Q: The target is an MmcQ/YjbR family DNA-binding protein from Vibrionaceae: MCDEESRVIRNEYIDYLLAKPCCEDSFPFGPEAHVFKVFNKMFALIGYRNEQLSITLKAAPEDVTFLTEEFTSIERGYHMNKKHWITITPSSDITVSMIEAWIDDSYSLVTSKLTKLEKSQIKK

The starting binder is an antibody Fv: VH: QVQLQQSGPRLVRPSQTLSLTCAISGDSISENIQADSWIRQSPSRGLEWLGRTVVLFRISNDYAVSVKSRITVNPDTSRNQFTLQLNSVTPEDTALYYCARESNDDDDDNYTVFYYWGQGTLVTVSS VL: QSALTQPASVSGSPGQSITISCTGTSSVFRSSKDLNWYQQHPDKAPKVLLYEVSRRPSGVSSRFSGSKSGNTASLTISGLQAEDQADYHCSSFTSNNKWVFGGGTKLTVL

Predicted starting complex, target first:
Amino acid sequence: MCDEESRVIRNEYIDYLLAKPCCEDSFPFGPEAHVFKVFNKMFALIGYRNEQLSITLKAAPEDVTFLTEEFTSIERGYHMNKKHWITITPSSDITVSMIEAWIDDSYSLVTSKLTKLEKSQIKK
Amino acid sequence: QVQLQQSGPRLVRPSQTLSLTCAISGDSISENIQADSWIRQSPSRGLEWLGRTVVLFRISNDYAVSVKSRITVNPDTSRNQFTLQLNSVTPEDTALYYCARESNDDDDDNYTVFYYWGQGTLVTVSS
Amino acid sequence: QSALTQPASVSGSPGQSITISCTGTSSVFRSSKDLNWYQQHPDKAPKVLLYEVSRRPSGVSSRFSGSKSGNTASLTISGLQAEDQADYHCSSFTSNNKWVFGGGTKLTVL
Repeated sequence: MCDEESRVIRNEYIDYLLAKPCCEDSFPFGPEAHVFKVFNKMFALIGYRNEQLSITLKAAPEDVTFLTEEFTSIERGYHMNKKHWITITPSSDITVSMIEAWIDDSYSLVTSKLTKLEKSQIKK
Repeated sequence: QVQLQQSGPRLVRPSQTLSLTCAISGDSISENIQADSWIRQSPSRGLEWLGRTVVLFRISNDYAVSVKSRITVNPDTSRNQFTLQLNSVTPEDTALYYCARESNDDDDDNYTVFYYWGQGTLVTVSS
Repeated sequence: QSALTQPASVSGSPGQSITISCTGTSSVFRSSKDLNWYQQHPDKAPKVLLYEVSRRPSGVSSRFSGSKSGNTASLTISGLQAEDQADYHCSSFTSNNKWVFGGGTKLTVL
């Protein structure tokens, strides 16, 4: 089926996200929006748009501007703050390692704003 | 800048359906990933959350166990509003009803709380 | 019955510090940051006072502070003023996508 490769790729990103220290997942906006949080702060959302995989990540405002200008498959956050979030539709010009790096960047950005106590509980 | 404006009848007879509407201005019910809720308040129960609706790819609703069998919350994206329907009301449903939006302030966009509230509608259920 | 327990009333004099408690269970508190406070004046809707235990939205005085230890959260108001006379509600979001409110605390400023 056309969806089988997309489901395999989605599951690999879910596994990568869940491997982040202190990551918890949930569906606070319904079953089609898979949310990933660290100490109750969202850093990733996985869903589908027009039957295509959609990955929404936090980024610094300058990176939001840069990435959305450099990649047609990256938009400002879908249903999210347009200044602080990007939405990626994986495509042939974006590699798995690029998406994993952007996941890492989102996680790092969100965890950088946690309290000292919370940061001390995150194991690298 | 976001405002919630409530409307609906203030007197409802027992066994009837309580229907309230909350119109949203300054924000879209469907454009941003946010939940909208109905909350009621009475002297004996304090604040009591009733249910929420989220409009994203599809409508997703969650309801308080105490009213789950009688409640429906419906978004209306074309009118940018959402409604409460509470069936088979009794005098115990007499309360001040609020709509509220789960949101945040501009300085921290990574939390959700009932930041915006409607003006409240006192509904009396009486024969 | 609320899953979050607050004292029904608290009182204090201008200039004093007072503390309002909010106690739940581990099933209500799924993380150390999952607790909010609302202030409600008579005939008005509740207003966010604190979120994530201790964070203040823009425009909320630093006289309001919050903490949580185990299953008990505390709202502390320092330098009590007449306008602080209001109802105070704690609230939490559960893992089942349901909100819970405490029973509320009426603060009287003497």

Where does it sit on the target?

A: Heavy CDR1 and CDR2 meet target loops around F29 and H79, with CDR2 reaching Y48 and R49 on a strand. Heavy CDR3 lies by target K41, M42 and K58, while the light chain touches target F27, P28, K41 and E118. Numbering is sequential along each chain. Every structure and every effect on binding here is a computational call, not a measurement. Each trial is compared with the parent, the best design so far.

Q: Trial 1 changes I to H at heavy position 33 and S to N at heavy position 60. Is that affinity-enhancing, affinity-reducing or affinity-neutral?

A: Affinity-neutral, by prediction, so the parent stays. Heavy H33 keeps isoleucine's packing against target F29 and M80 and its backbone hydrogen bond with H79. Heavy N60 bonds to the target F29 backbone, which serine only grazes, but heavy N110 loses its bond to target M42. Gains and losses may cancel.

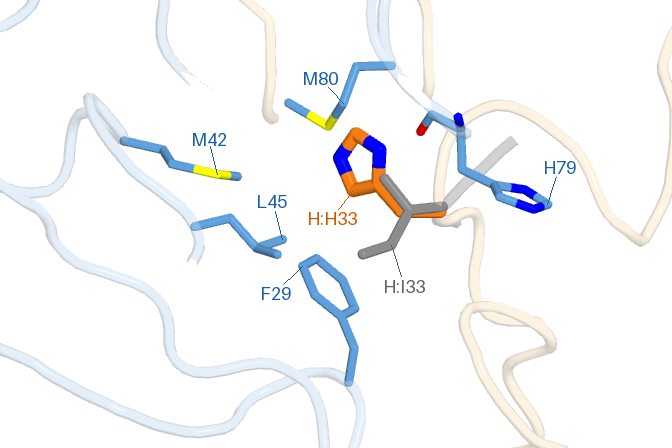
I to H at heavy position 33, old side chain gray and new orange, with target residues including F29, H79 and M80 in blue. Each close-up shows one of several predicted models, with close polar atoms joined by dashes; the description keeps to bonds found in a majority of the models.

Q: Trial 2 changes E to N at light position 52 and N to L at light position 97. Is it predicted to improve on the parent?

A: No, it is roughly equal and is not kept. Light 52 trades a salt bridge with target K41 for a hydrogen bond to N40. Light L97 still rests on target P28, but its hydrocarbon side chain cannot bond to the F27 backbone. The binder shifts, and heavy Y111 meets target F29, perhaps compensating.

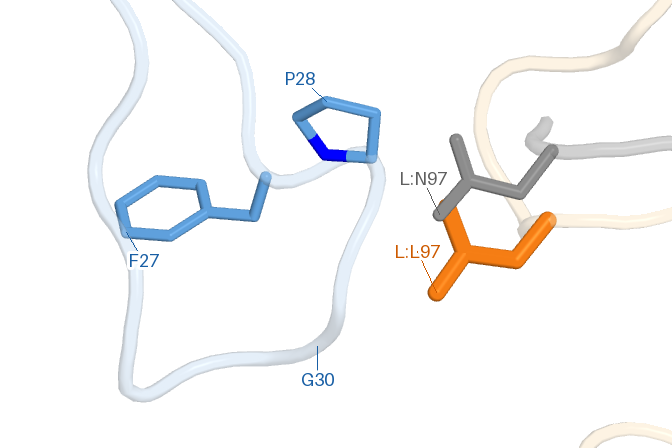
N to L at light position 97, with target F27, P28 and G30.

Q: Trial 3 changes S to F at heavy position 60 and N to S at light position 97. Does it hold the target more tightly?

A: Seemingly not; its predicted grip loosens greatly, and it cannot be placed reliably. Phenylalanine may crowd the target F29 to P31 loop that heavy S60 skims, or light S97 may be too short to bond to target F27. Neither is kept.

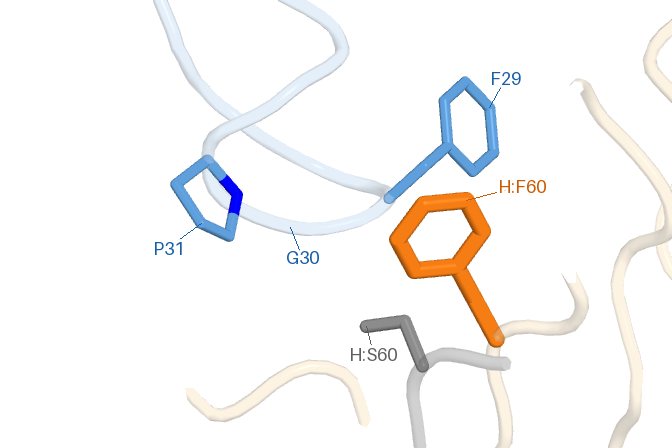
S to F at heavy position 60, with target F29, G30 and P31.

Q: Trial 4 changes E to Y at heavy position 31 and N to Q at heavy position 110. Is it expected to keep, gain or lose binding?

A: It is expected to keep it, and the parent stays. Heavy 31 bonds to target H79 through its backbone, which tyrosine preserves while adding contact with target K82. Heavy Q110, a longer amide, repeats asparagine's contacts with target K41 and M42.

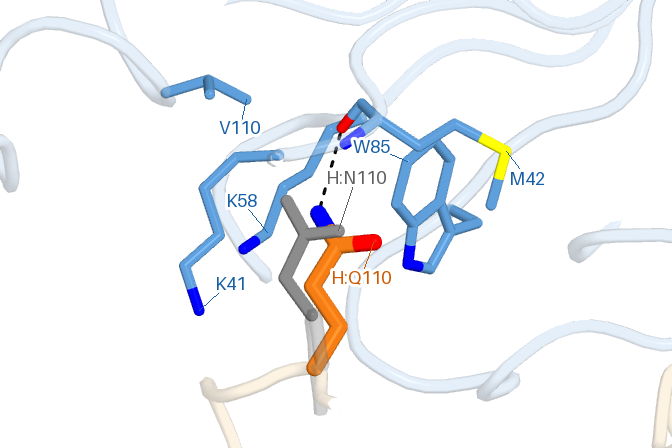
N to Q at heavy position 110, with target K41, M42, K58 and W85.

Q: Trial 5 changes S to G at heavy position 60 and E to R at light position 52. How does it compare with the parent?

A: It is predicted to bind far worse and is dropped. No dependable placement emerges, so the cause is uncertain. Arginine puts a positive charge where glutamate pairs with target K41, which may repel it, and glycine may loosen heavy CDR2.

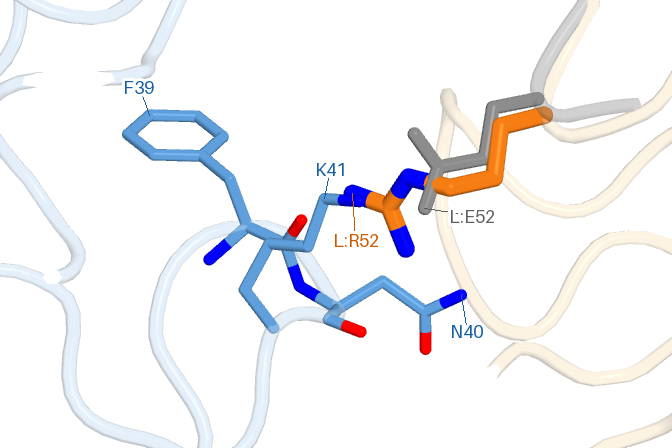
E to R at light position 52, laid onto the parent's pose, with target F39, N40 and K41.

Q: Trial 6 changes E to R at heavy position 31 and R to K at heavy position 58. Does that enhance affinity, reduce it or leave it alone?

A: Computed affinity is about the same, so the parent stays. Heavy 31 keeps its backbone bond to target H79 despite the charge reversal. Heavy K58 preserves arginine's salt bridge with target E32, suggesting that either positive side chain serves.

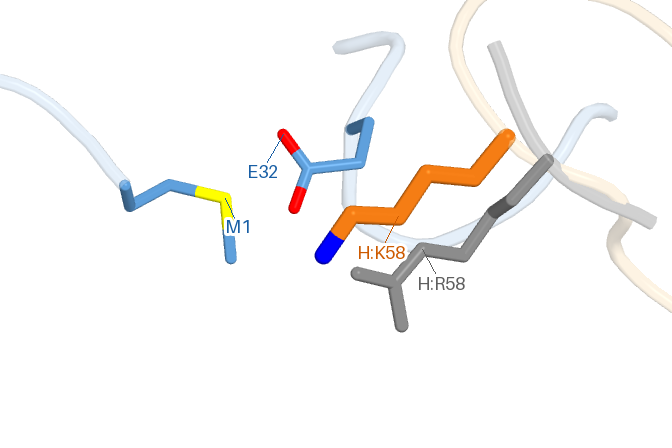
R to K at heavy position 58, with target M1 and E32.

Q: Trial 7 changes L to F at heavy position 56 and K to Y at light position 33. Is it predicted to improve on the parent?

A: Yes, an improvement, and both changes carry forward. Heavy L56 leans on target H79 alone, whereas phenylalanine also reaches E32, A33 and Y78. Light Y33 replaces lysine's salt bridge to target E118 with a hydrogen bond and lies against F39 and N40. Broader aromatic surfaces plausibly fit better, though the credit cannot be divided.

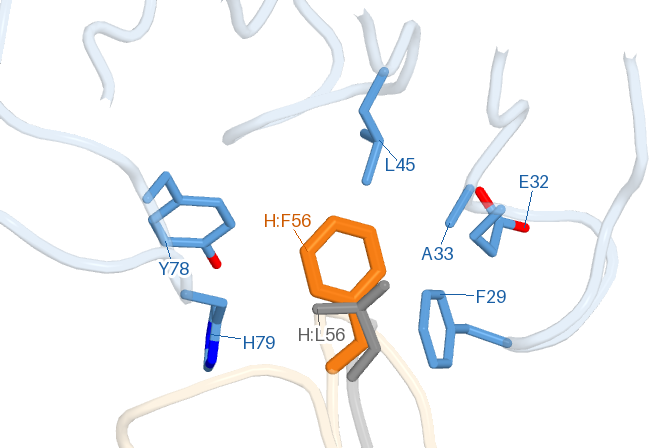
L to F at heavy position 56, with target E32, A33, Y78 and H79.

Q: Trial 8 changes E to D at heavy position 31 and D to P at heavy position 109. Does it hold on more tightly?

A: Seemingly not; its modelled grip stays similar, and neither change is kept. Heavy D31 loses the backbone bond to target H79. Heavy P109 gives up a salt bridge with target K58 to nestle against M42, M80 and W85, so nonpolar packing may offset the polar losses.

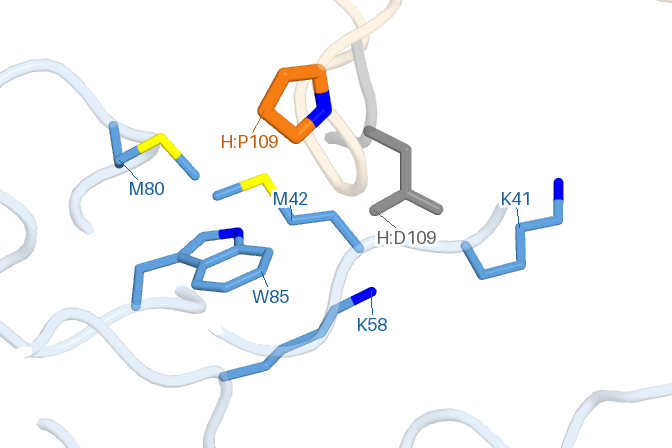
D to P at heavy position 109, with target M42, K58, M80 and W85.

Q: Trial 9 changes I to V at heavy position 33 and N to L at light position 97. Should it keep, gain or lose binding?

A: It is expected to lose a great deal and is dropped. Heavy V33 retains isoleucine's contacts with target F29 and H79. Light L97 loses the bond to target F27, and light Y33 its bond to target E118. Yet the same leucine is tolerated in trial 2, so the contacts do not fully explain the fall.

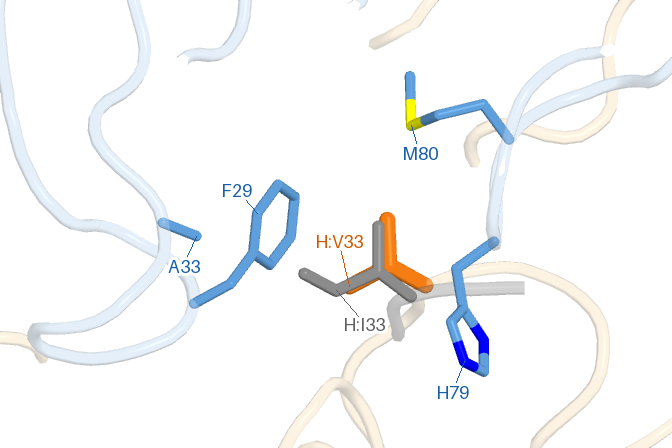
I to V at heavy position 33, with target F29, A33, H79 and M80.

Q: Trial 10 changes S to Q at heavy position 30, F to N at heavy 56, Y to T at light 33 and N to Y at light 97. How does it compare?

A: It is predicted to bind far worse, with no trustworthy placement, so the parent stays. Removing both rings gained in trial 7 probably costs packing. The larger heavy Q30 and light Y97 could also disturb bonds to target H79 and F27, respectively.

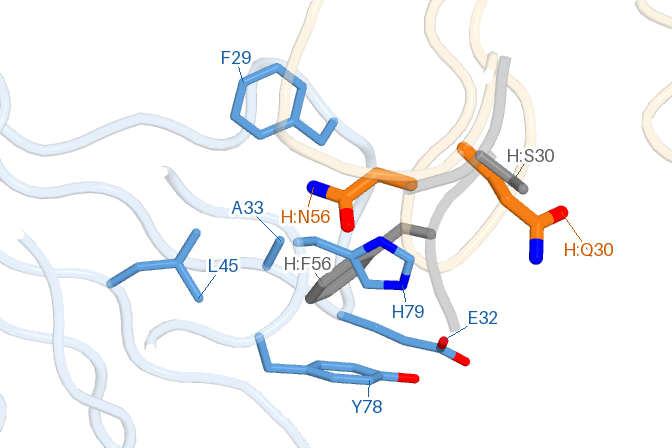
F to N at heavy position 56 and S to Q at heavy 30, with target E32, A33, Y78 and H79.

Q: Trial 11 changes the heavy chain: S to T at position 60, N to G at 104, D to S at 109 and Y to F at 111. Affinity-enhancing, reducing or neutral?

A: Affinity-reducing, by prediction, and it is not kept. Heavy T60 and F111 go from glancing contacts to packing against target F29. Heavy S109 loses the salt bridge to target K58, though heavy D107 takes it up, and heavy F56 and R58 lose packing on target E32. Heavy 104 has no steady contact either way, but glycine might make the loop too flexible.

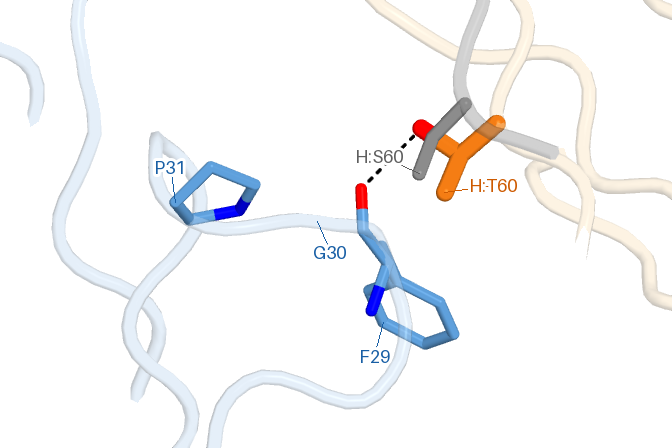
S to T at heavy position 60, with target F29, G30 and P31.

Q: Trial 12 changes I to S at heavy position 33 and V to L at heavy position 54. Is it predicted to improve on the parent?

A: No, it is a large step backward and is dropped. Both positions lose their hold on target F29, heavy 33 loses its backbone bond with target H79, and the binder shifts. Serine is probably too small to fill isoleucine's space, while leucine may not fit valine's.

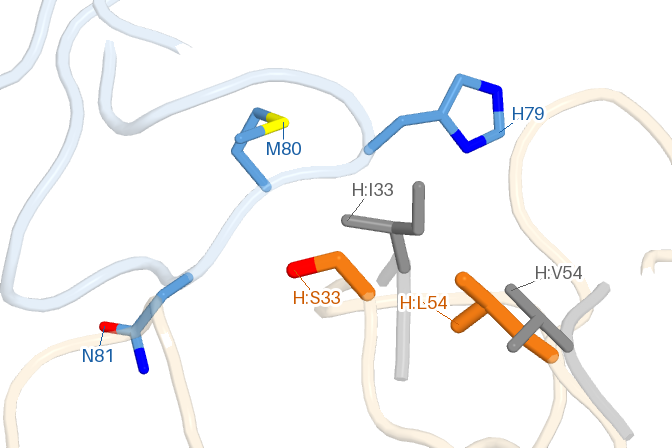
I to S at heavy position 33 and V to L at heavy 54, the parent laid onto the new pose, with target H79, M80 and N81.

Q: Trial 13 changes N to R at heavy position 32 and D to Q at heavy position 108. Does it hold on more tightly?

A: Seemingly yes; its predicted grip tightens, and it becomes the parent. Heavy N32 touches target H79, and the longer arginine also reaches M80, although heavy E31 loses its backbone bond. Heavy D108 only brushes target K58, and glutamine finds no steady partner. The added packing or the reduced negative charge may be responsible.

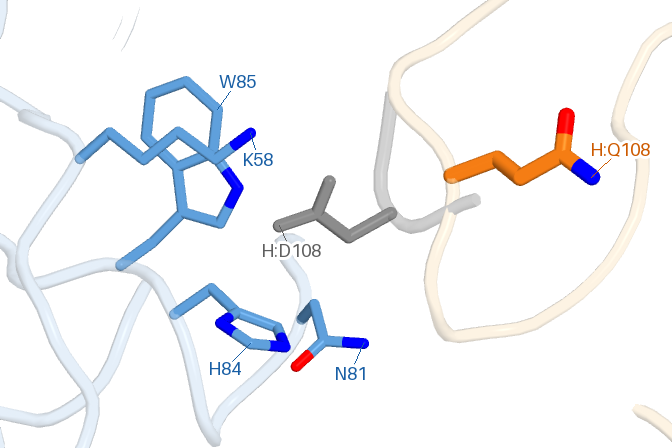
D to Q at heavy position 108, with target K58, N81, H84 and W85.

Q: Trial 14 changes F to Y at heavy position 57 and Q back to D at heavy position 108. Should it keep, gain or lose binding?

A: It is expected to keep it, and the parent stays. The heavy 57 ring moves from target R49 and N50 to Y48 and R49. Heavy 108 has no lasting contact in either form, hinting that heavy R32 matters more in trial 13, though the tyrosine could mask a cost.

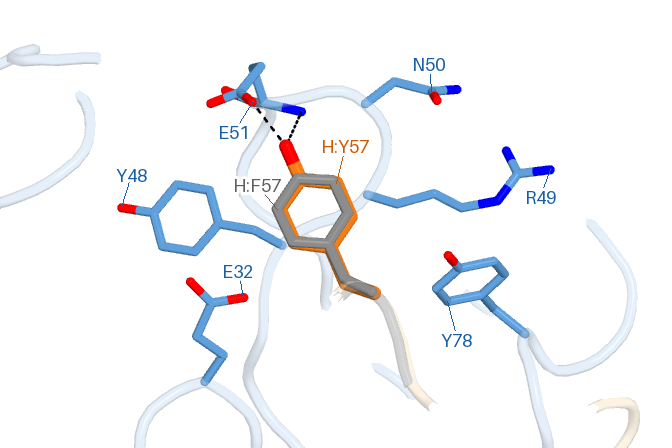
F to Y at heavy position 57, with target Y48, R49 and N50.

Q: Trial 15 changes E to I at heavy position 31 and Q to L at heavy position 34. How does it compare?

A: It is predicted to bind far worse and is dropped. Heavy I31 regains a backbone bond with target H79, but heavy L34 loses glutamine's faint touch on target F29, and heavy R32 comes off target M80. These modest differences do not explain so large a loss; the greasier side chains may unsettle heavy CDR1.

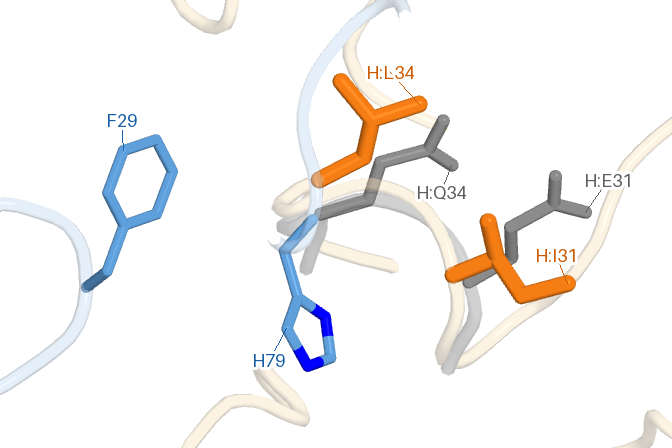
E to I at heavy position 31 and Q to L at heavy 34, with target F29 and H79.

Q: Trial 16 changes E to D at heavy position 31 and F to Y at heavy position 57. Affinity-enhancing, reducing or neutral?

A: Affinity-neutral, as computed, so the parent stays. Heavy 31 still only skims target H79 and M80. Heavy Y57 leaves target N50 and spreads across G47, Y48, R49 and Y78, with a hydrogen bond to S54. The added contacts bring no clear predicted gain.

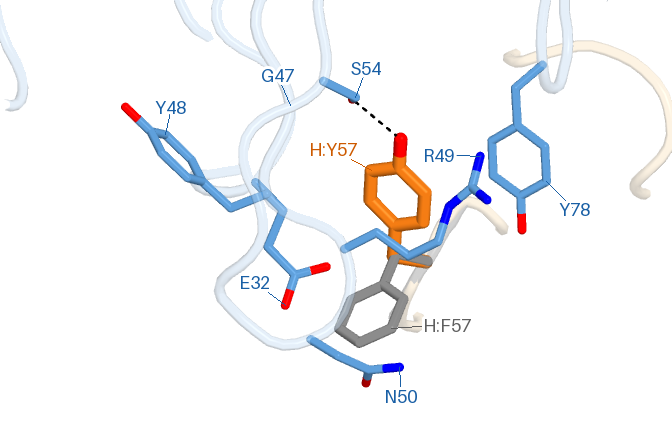
F to Y at heavy position 57, with target G47, Y48, R49, S54 and Y78.

Q: Trial 17 changes the heavy chain: E to D at position 31, F to Y at 57, R to K at 58 and E to V at 102. Is it predicted to improve on the parent?

A: Yes, an improvement, and all four carry forward. Heavy D31 and Y57 sit much as in trial 16, so the difference points to heavy K58, V102 or both. Lysine rests on target E32 as arginine does, and heavy 102 has no steady contact before or after. Removing its charge may reshape CDR3, since heavy D109 moves from target K58 to K41 and M42, but no variant isolates that change.

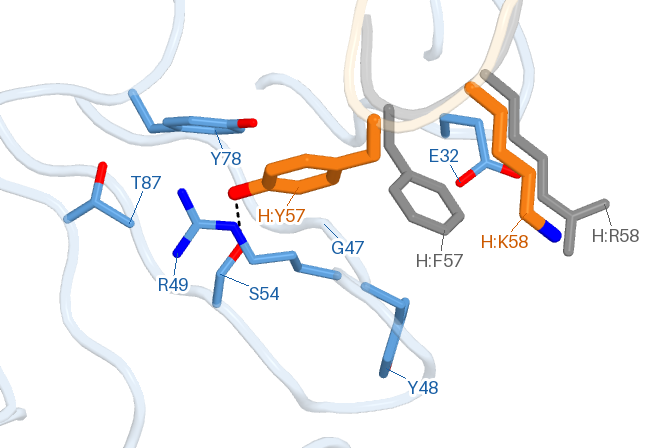
F to Y at heavy position 57 and R to K at heavy 58, with target E32, Y48, R49, S54 and Y78.

Q: Which design is best overall?

A: The trial 17 design, which also carries the changes from trials 7 and 13. It is predicted to bind far better than the start, with a confidently modelled interface: VH: QVQLQQSGPRLVRPSQTLSLTCAISGDSISDRIQADSWIRQSPSRGLEWLGRTVVFYKISNDYAVSVKSRITVNPDTSRNQFTLQLNSVTPEDTALYYCARVSNDDDQDNYTVFYYWGQGTLVTVSS VL: QSALTQPASVSGSPGQSITISCTGTSSVFRSSYDLNWYQQHPDKAPKVLLYEVSRRPSGVSSRFSGSKSGNTASLTISGLQAEDQADYHCSSFTSNNKWVFGGGTKLTVL

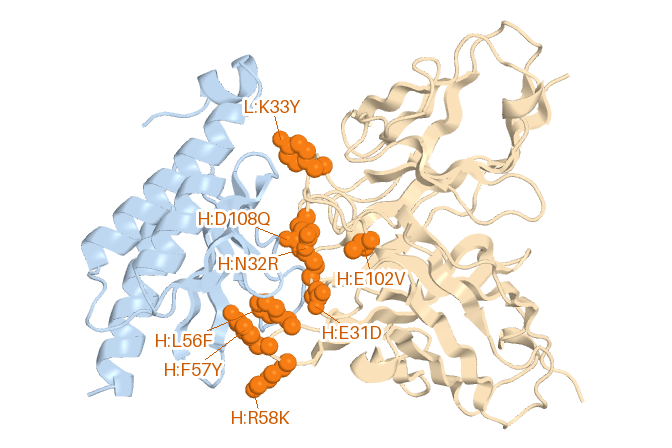
The final complex, target pale blue and binder pale orange, with side chains that differ from the start as orange spheres.

Q: What does this target want from a binder?

A: The predictions favor close packing around target F29 and H79, supplied by heavy I33, R52 and V54, with backbone bonds from heavy 30 and 33 to H79. Around that core, they favor aromatic rings: heavy F56 against target A33 and H79, heavy Y57 along target G47 to R49, and light Y33 on target F39 and N40. The long heavy R32 reaches target M80, heavy Y111 covers target P28 and F29, and the light N97 amide bonds to target F27. Either R or K suits heavy 58, beside target E32. The gains all come in combinations, so individual credit remains an inference.

The predictions argue against shrinking heavy 33, stripping the rings from heavy 56 and light 33, putting a positive charge at light 52 beside target K41, or making heavy 31 and 34 hydrophobic together. Heavy 60 also calls for caution, as asparagine is the only replacement tried there that appears in a variant matching its parent.